Mutating a nanobody against a Flavobacterium putative quinol monooxygenase

The target is a putative quinol monooxygenase from Flavobacterium: MITVTGTFTVKKNKIEEFQTGTLELQNASLNTDKGCIEYKFHQQQDAPENFFVYEIWDEMASLELHGASQHFNKFSKLLEGNLDKELDIRIYNTI

The starting nanobody, numbered sequentially rather than by an antibody scheme, is: DVQLQASGGGSVQAGGSLRLSCVASQNIDDNWVLGWYRQVPGSQRERVALILPWAILYAGSVEGRFTISRDNAKNSIYLQMNNLKPEDSAVYYCRAVKSEIYWGQGTQVTVSS

Predicted starting complex, target first:
């Protein structure tokens, strides 16, 4: 099993758009992506421009197919030009 | 159906460089997930480098030495390998993902001490 974490900081005037976009990505991933076990976005309590995503996949191939999906593409276009800090993604083998 | 043709392998001394190329038979765009994997006899294929639409990931053993890139106009994926070590010797496979997973045929890289 593979665990993925992602953190990103959005422009403050884009917070509501990202709240909607992250929930759309989360729901599409859970409902349509084979091998998606967990997919959950979070916002930092005292800095809502900061988002965190926690994902669990059955195997690496499932994560790659997710990355090529239409719902991921839509979200990736939302990211372009709207981040204040570099995106940080980490991939772990689940113990 | 997508065909991937990998090339650019060969023999090189430790510390040397090689550039691998992979040409796709169909147009690839930014929506494709692209990568390079490698395999030594008796082991499973391991990920070397991966291009996601907004991130590039490297195996820890190659970070700082290898660079994956793409040229959509040429339907090509590249792996620049610098400061090669004997443990980098393997068959290297390109991989492309959209609705399905496609593999190249592989190209042999041999690094001598």
């Amino acid at each position: 099993m593979i665990t993925v974490t992602g953190t990103f900081t959005v422009k403050k005037n884009k917070i509501e758009e990202f709240q909607t976009g992250t929930l759309e990505l989360q729901n599409a991933s859970l409902n349509t992506d084979k091998g998606c076990i967990e997919y959950k976005f979070h916002q930092q309590q005292d800095a809502p421009e900061n988002f965190f995503v926690y994902e669990i996949w059955d195997e690496m191939a499932s994560l790659e197919l997710h990355g090529a999906s239409q719902h991921f593409n839509k979200f990736s276009k939302l990211l372009e030009g709207n981040l204040d800090k570099e995106l940080d993604i980490r991939i772990y083998n689940t113990i | 159906d997508v065909q991937l043709q990998a090339s650019g392998g060969g023999s090189v001394q430790a510390g040397g460089s090689l550039r691998l190329s992979c040409v796709a038979s169909q147009n690839i765009d930014d929506n494709w997930v692209l990568g390079w994997y490698r395999q030594v006899p008796g082991s499973q294929r391991e990920r070397v480098a991966l291009i996601l639409p907004w991130a590039i990931l490297y195996a820890g053993s190659v970070e700082g030495r290898f660079t994956i890139s793409r040229d959509n106009a040429k339907n090509s994926i590249y792996l620049q390998m610098n400061n090669l070590k004997p443990e980098d010797s393997a068959v290297y496979y390109c991989r492309a993902v959209k609705s399905e997973i496609y593999w190249g045929q592989g190209t042999q890289v041999t690094v001598s001490s």

All structures and binding outcomes here are computed predictions, and none has been measured in an assay.

The first variant changes the binder by I101T, in CDR3, where the isoleucine rests against target helix residue L65. No net effect on binding is predicted. Threonine still reaches L65, so a smaller branched side chain appears sufficient. The starting design remains the running best.

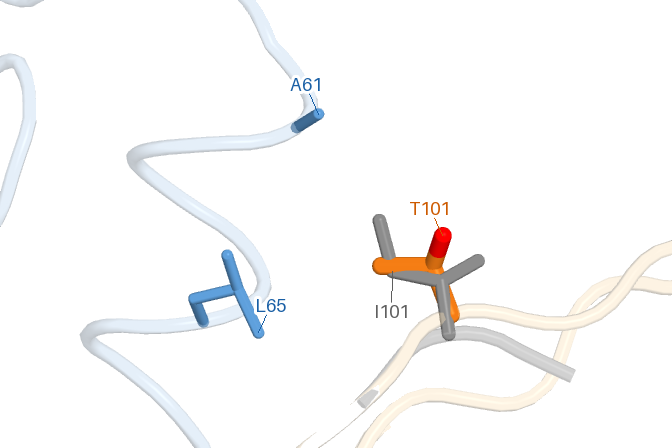
Binder mutation I101T beside target A61 and L65, with the old side chain gray, the new one orange and target residues blue. In every panel, a dashed line is a polar contact in that particular model; a bond that most other predictions lack is treated as absent in the text.

The next variant pairs N31S in CDR1 with E100L in CDR3. Binder N31 lies against target N73, while E100 grazes target L65. Under these mutations, predicted affinity does not move. Serine only brushes target G67, A68 and N73, and leucine makes no lasting contact, suggesting that neither original contact contributes much. Neither mutation is kept.

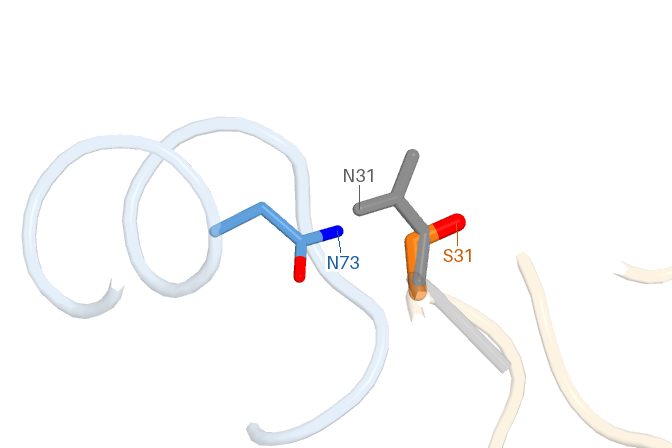
Binder mutation N31S beside target N73.

V33G in CDR1 comes with L57D in CDR2. Binder V33 sits on target helix residues E64, G67 and A68, and L57 skims target strand residue I91. This variant is predicted to perform far worse than the running best, and it cannot be placed reliably on the target. Removing the valine's packing or putting a charge near a nonpolar strand residue could each be responsible.

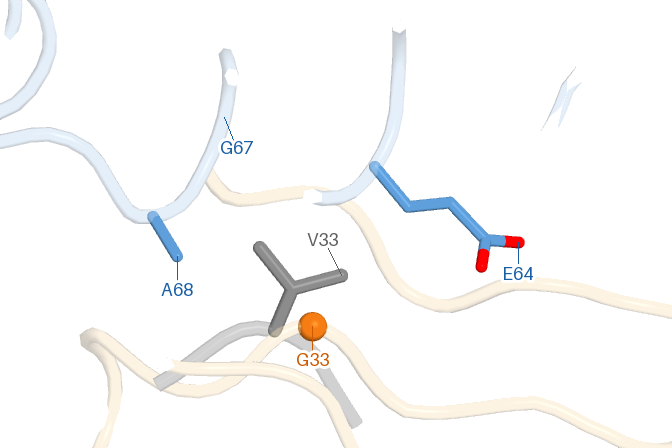
Binder mutation V33G with target E64, G67 and A68.

R95K and V97I both fall in CDR3, where R95 forms a salt bridge with target E64 and V97 leans on target L65. The variant is predicted to bind about as tightly as the running best. Lysine preserves the positive charge and the salt bridge, while isoleucine meets both E64 and L65. The original chemistry survives, but the pair is not carried forward.

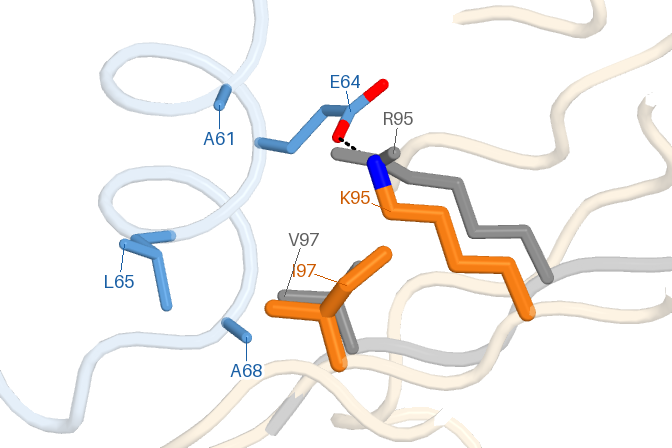
Binder mutations V97I and R95K with target A61, E64, L65 and A68.

K98E reverses the charge of a CDR3 residue that lightly touches target L65 and A68. The modelled interaction keeps the strength of the running best. Glutamate just brushes A68, and the position is probably too peripheral for its charge to matter. Lysine stays.

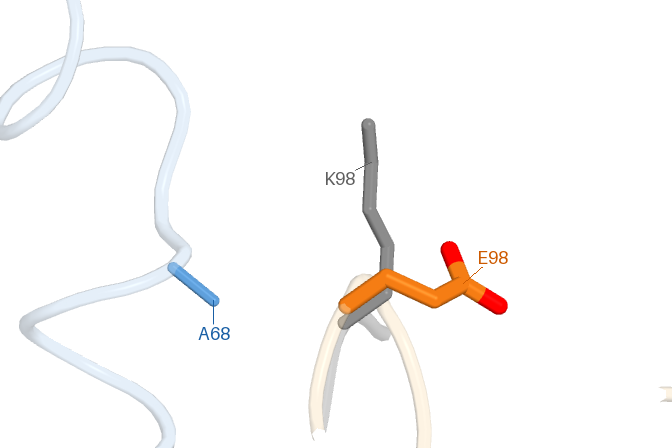
Binder mutation K98E near target A68.

V97Y puts an aromatic ring in place of the valine that meets target L65. Relative to the running best, this greatly weakens the predicted association, and no dependable binding geometry emerges. Tyrosine is likely too bulky for the space against the helix.

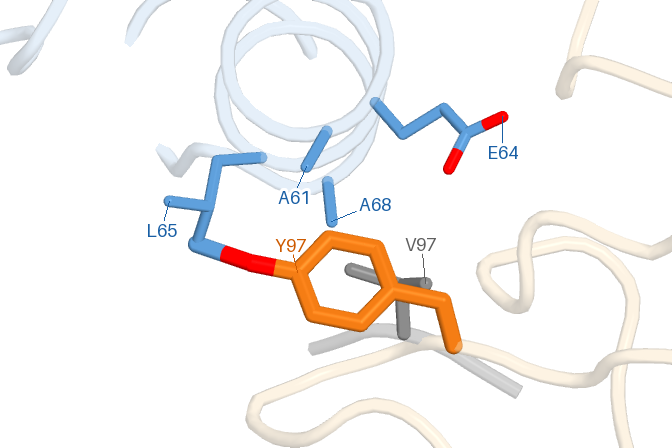
Binder mutation V97Y with target A61, E64, L65 and A68.

The binder is next changed by N31D, at the CDR1 contact with target N73. The predicted effect on binding is neutral. Aspartate has nearly the shape of asparagine and holds the same contact, apparently without penalty for its charge. The mutation is not retained.

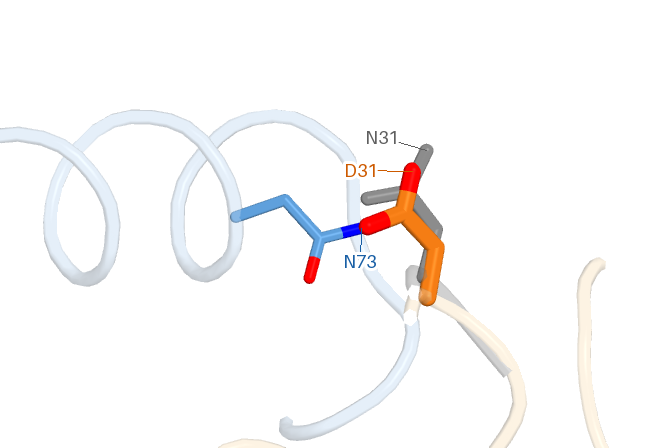
Binder mutation N31D beside target N73.

I56T in CDR2 is combined with I101T. Binder I56 has no persistent target contact, while I101 rests on target L65. Under this pair, predicted affinity moves downward and the binder's placement becomes uncertain. Because I101T alone is neutral, suspicion falls on I56T or the combination. The contacts do not explain the loss, though I56 might support the shape of CDR2.

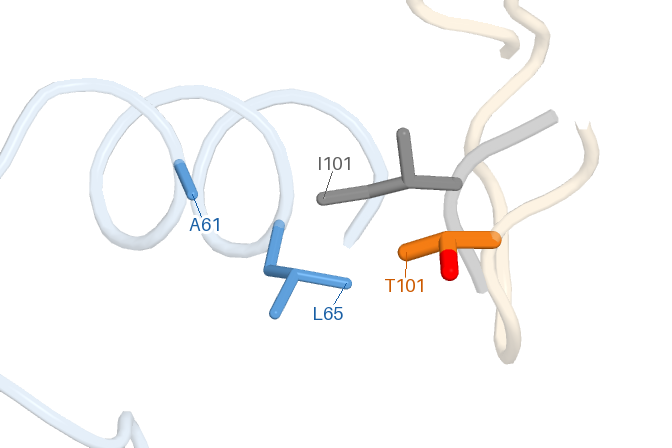
Binder mutation I101T with target A61 and L65.

P53Q and L57P both alter CDR2, where P53 lies against target F72 and L57 skims target I91. This variant is predicted to perform far better and becomes the running best. Glutamine contacts target F72 and S76 and hydrogen-bonds to N73, while the new proline settles onto target I89 and I91. Binder A55, R95 and I101 gain packing against target I89, E64 and A61, respectively, although framework R47 leaves target M60. Moving the proline may reshape the loop to fit both helix and strand, but the credit belongs to the pair.

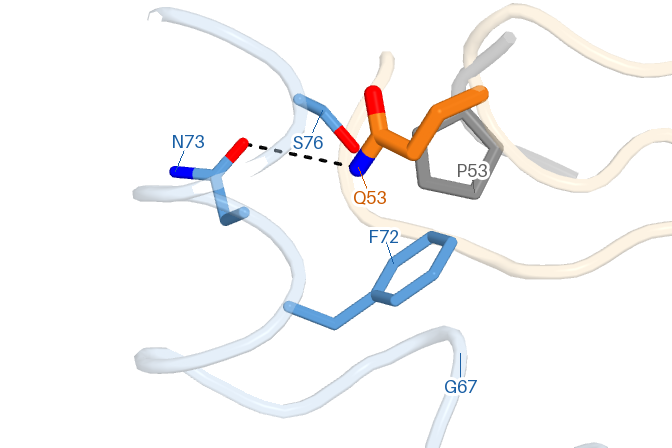
Binder mutation P53Q with target G67, F72, N73 and S76.

On this new background, L52M replaces a CDR2 leucine that only grazes target G67 and F72. The variant is expected to bind about as tightly as the running best. Methionine makes similarly light contact with target L63 and F72, so one flexible nonpolar side chain seems to serve as well as the other. Leucine stays.

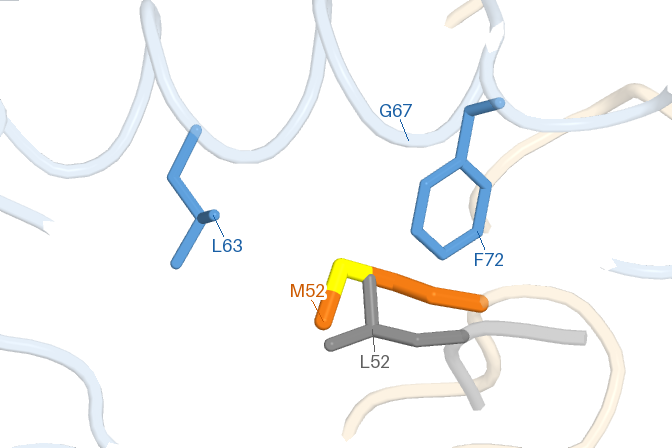
Binder mutation L52M with target L63, G67 and F72.

Q53L replaces the glutamine that touches target F72 and S76 and hydrogen-bonds to N73. The modelled interaction loses strength against the running best. Leucine retains the packing but cannot form the hydrogen bond, which suggests that a polar interaction is valuable here. Nearby, binder L52 gains contact with target I89 and binder W54 loses contact with S76.

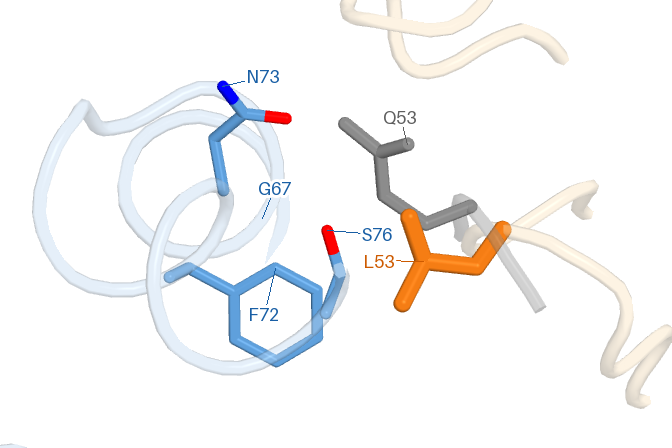
Binder mutation Q53L with target G67, F72, N73 and S76.

Q53R substitutes arginine for the same glutamine, with its contacts to target F72, N73 and S76. Relative to the running best, the predicted association is unaltered. Arginine keeps S76, gives up F72 and N73, and forms a salt bridge with target E80. One polar interaction plausibly compensates for another, and glutamine is retained.

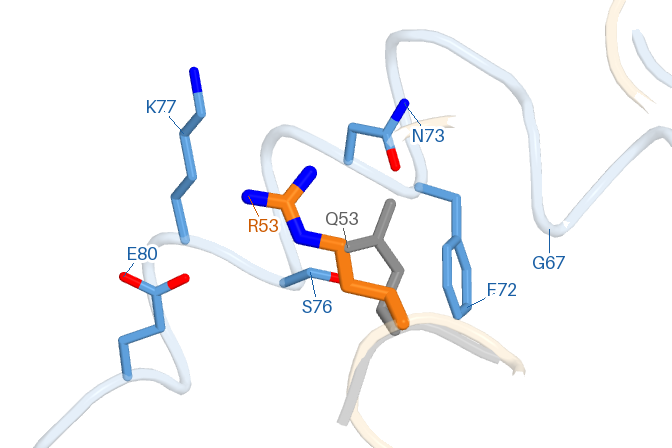
Binder mutation Q53R with target G67, F72, N73, S76, K77 and E80.

The binder is now changed by V97I alone, at a valine that contacts both target E64 and L65 in the running best. A large impairment of binding is predicted, with no trustworthy model of the complex. The same mutation is tolerated alongside R95K in the starting design. Perhaps lysine leaves room for the extra carbon, or the altered CDR2 seats the binder more snugly; these variants cannot distinguish the two explanations.

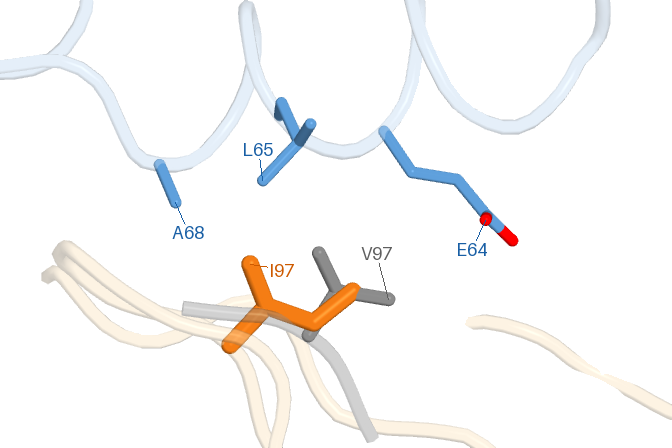
Binder mutation V97I with target E64, L65 and A68.

V33H and R95H replace two binder residues that meet target E64. V33 also covers target G67 and A68, and R95 supplies the salt bridge. Under these mutations, predicted affinity falls sharply and the binder finds no well-defined position. Histidine may crowd the helix at position 33, and at 95 it is shorter than arginine and mostly uncharged. Either could account for the loss.

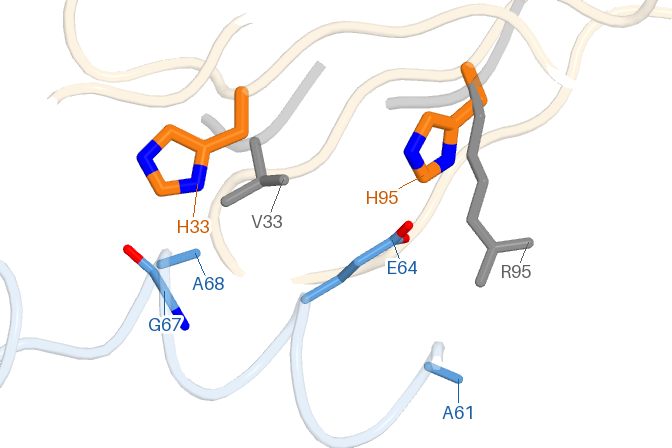
Binder mutations V33H and R95H with target A61, E64, G67 and A68.

L50R and L52S make two CDR2 leucines polar. L50 lies against target E64, and L52 brushes target G67 and F72. This variant is predicted to perform far worse than the running best, and its docking is unresolved. Although arginine could in principle pair with E64, the combination probably disrupts nonpolar packing or the loop's shape.

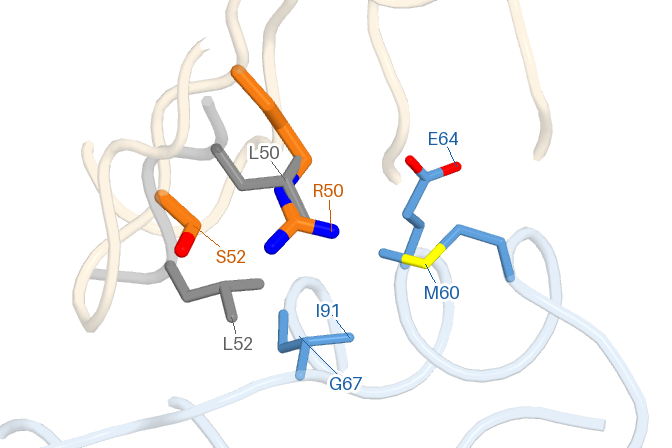
Binder mutations L50R and L52S with target M60, E64, G67 and I91.

L50I and L52R revisit those leucines, the first against target E64 and the second near G67 and F72. The variant is predicted to bind far less tightly than the running best. Isoleucine only skims target M60, E64 and I91. Arginine lies against F72 and hydrogen-bonds to target S76 and the G67 backbone. Meanwhile, binder Q53 trades its packing against F72 and S76 for a hydrogen bond to target E80, and binder A55 leaves target I89. The new hydrogen bonds apparently cannot repay the lost packing.

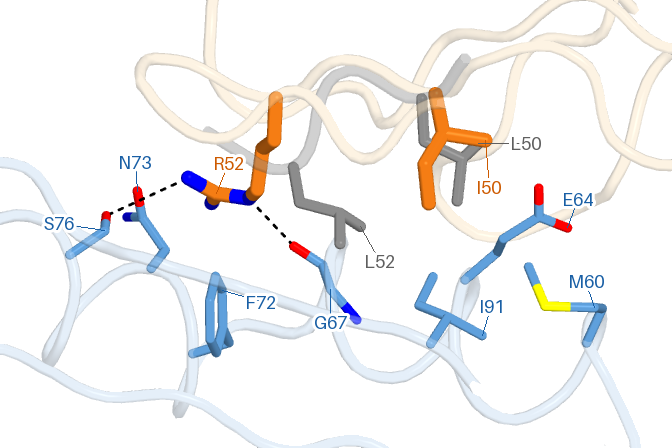
Binder mutations L52R and L50I with target M60, E64, G67, F72, N73, S76 and I91.

P57A replaces the CDR2 proline that rests on target I89 and I91. The modelled interaction keeps the strength of the running best. Alanine holds only I91 and binder A55 loses I89, but binder L52 now sits firmly against target L63 and F72, possibly compensating. The proline ring seems dispensable, though it stays in the design.

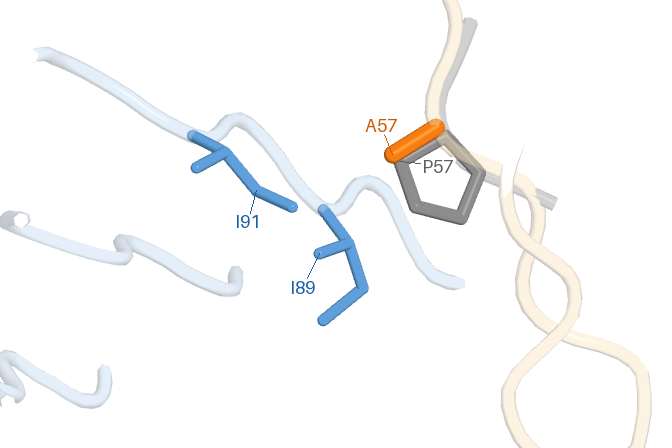
Binder mutation P57A with target I89 and I91.

Q53K is paired with P57L. Binder Q53 engages target F72, N73 and S76, while P57 covers target I89 and I91. Relative to the running best, the pair greatly weakens the predicted association. Lysine retains only S76, without the salt bridge that arginine makes. Leucine still reaches both isoleucines, but binder A55 loses I89. The missing polar bond, a shifted loop or both may be responsible.

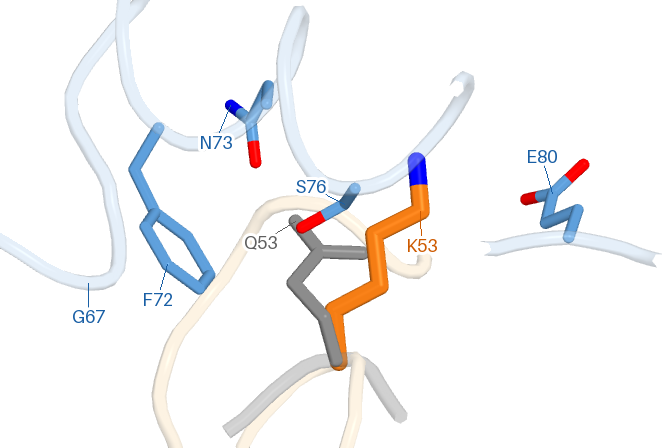
Binder mutation Q53K with target G67, F72, N73, S76 and E80.

The binder is changed by W54G, removing a CDR2 tryptophan that lies against target S76 and loop residue L87. Binding is predicted to improve, and this variant becomes the running best. Glycine scarcely reaches L87, so its own contacts do not explain the gain. Less bulk or a freer backbone may let its neighbors settle: binder Q53 now hydrogen-bonds to S76, and binder A55 contacts both L87 and I89 of the target.

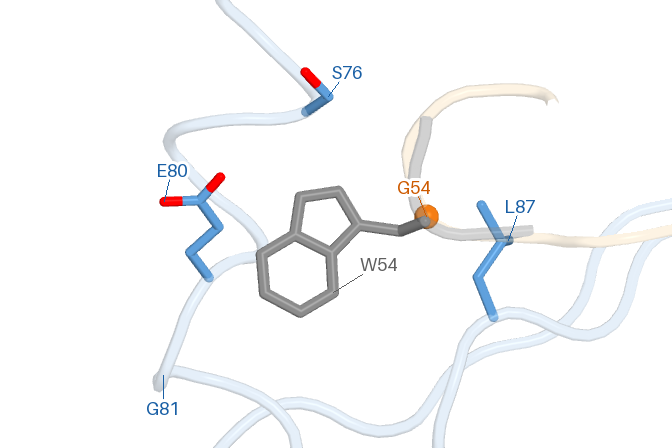
Binder mutation W54G with target S76, E80, G81 and L87.

The best design overall carries P53Q, W54G and L57P. It is predicted to bind far better than the starting nanobody, although confidence in its modelled interface is only moderate.

Its sequence is: DVQLQASGGGSVQAGGSLRLSCVASQNIDDNWVLGWYRQVPGSQRERVALILQGAIPYAGSVEGRFTISRDNAKNSIYLQMNNLKPEDSAVYYCRAVKSEIYWGQGTQVTVSS

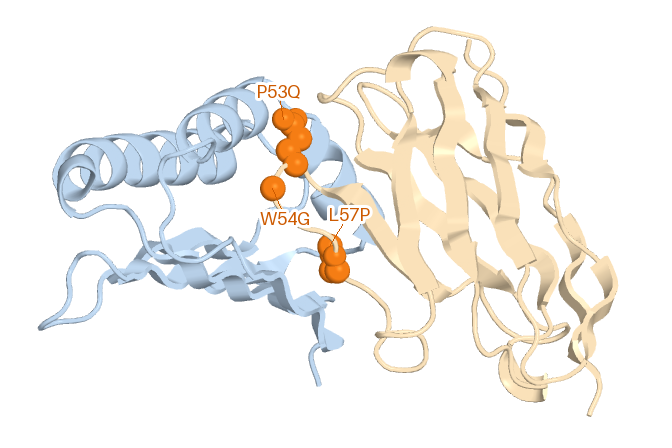
The final complex, with the target pale blue, the binder pale orange and side chains that differ from the start as orange spheres.

Against this target, the predictions favor a close fit around helix residue E64. The binder offers it a positive charge at position 95, a hydrogen bond from framework Y37, which is never varied, and packing from V33, L50 and V97. Valine is the safest choice at 33 and 97, and leucine at 50. Binder positions 31, 98, 100 and 101 appear more forgiving.

In CDR2, the predictions favor a nonpolar residue at 52 and a side chain at 53 that makes a polar bond to target N73, S76 or E80, as glutamine and arginine do. Glycine is preferred to tryptophan at 54, and small nonpolar residues, A55 and proline or alanine at 57, suit the target's L87, I89 and I91 patch. Changes to avoid are extra bulk at 97, leucine at 53, and combinations that replace V33, remove the charge at 95, make 52 or 56 polar, or trade CDR2 packing for additional hydrogen bonds.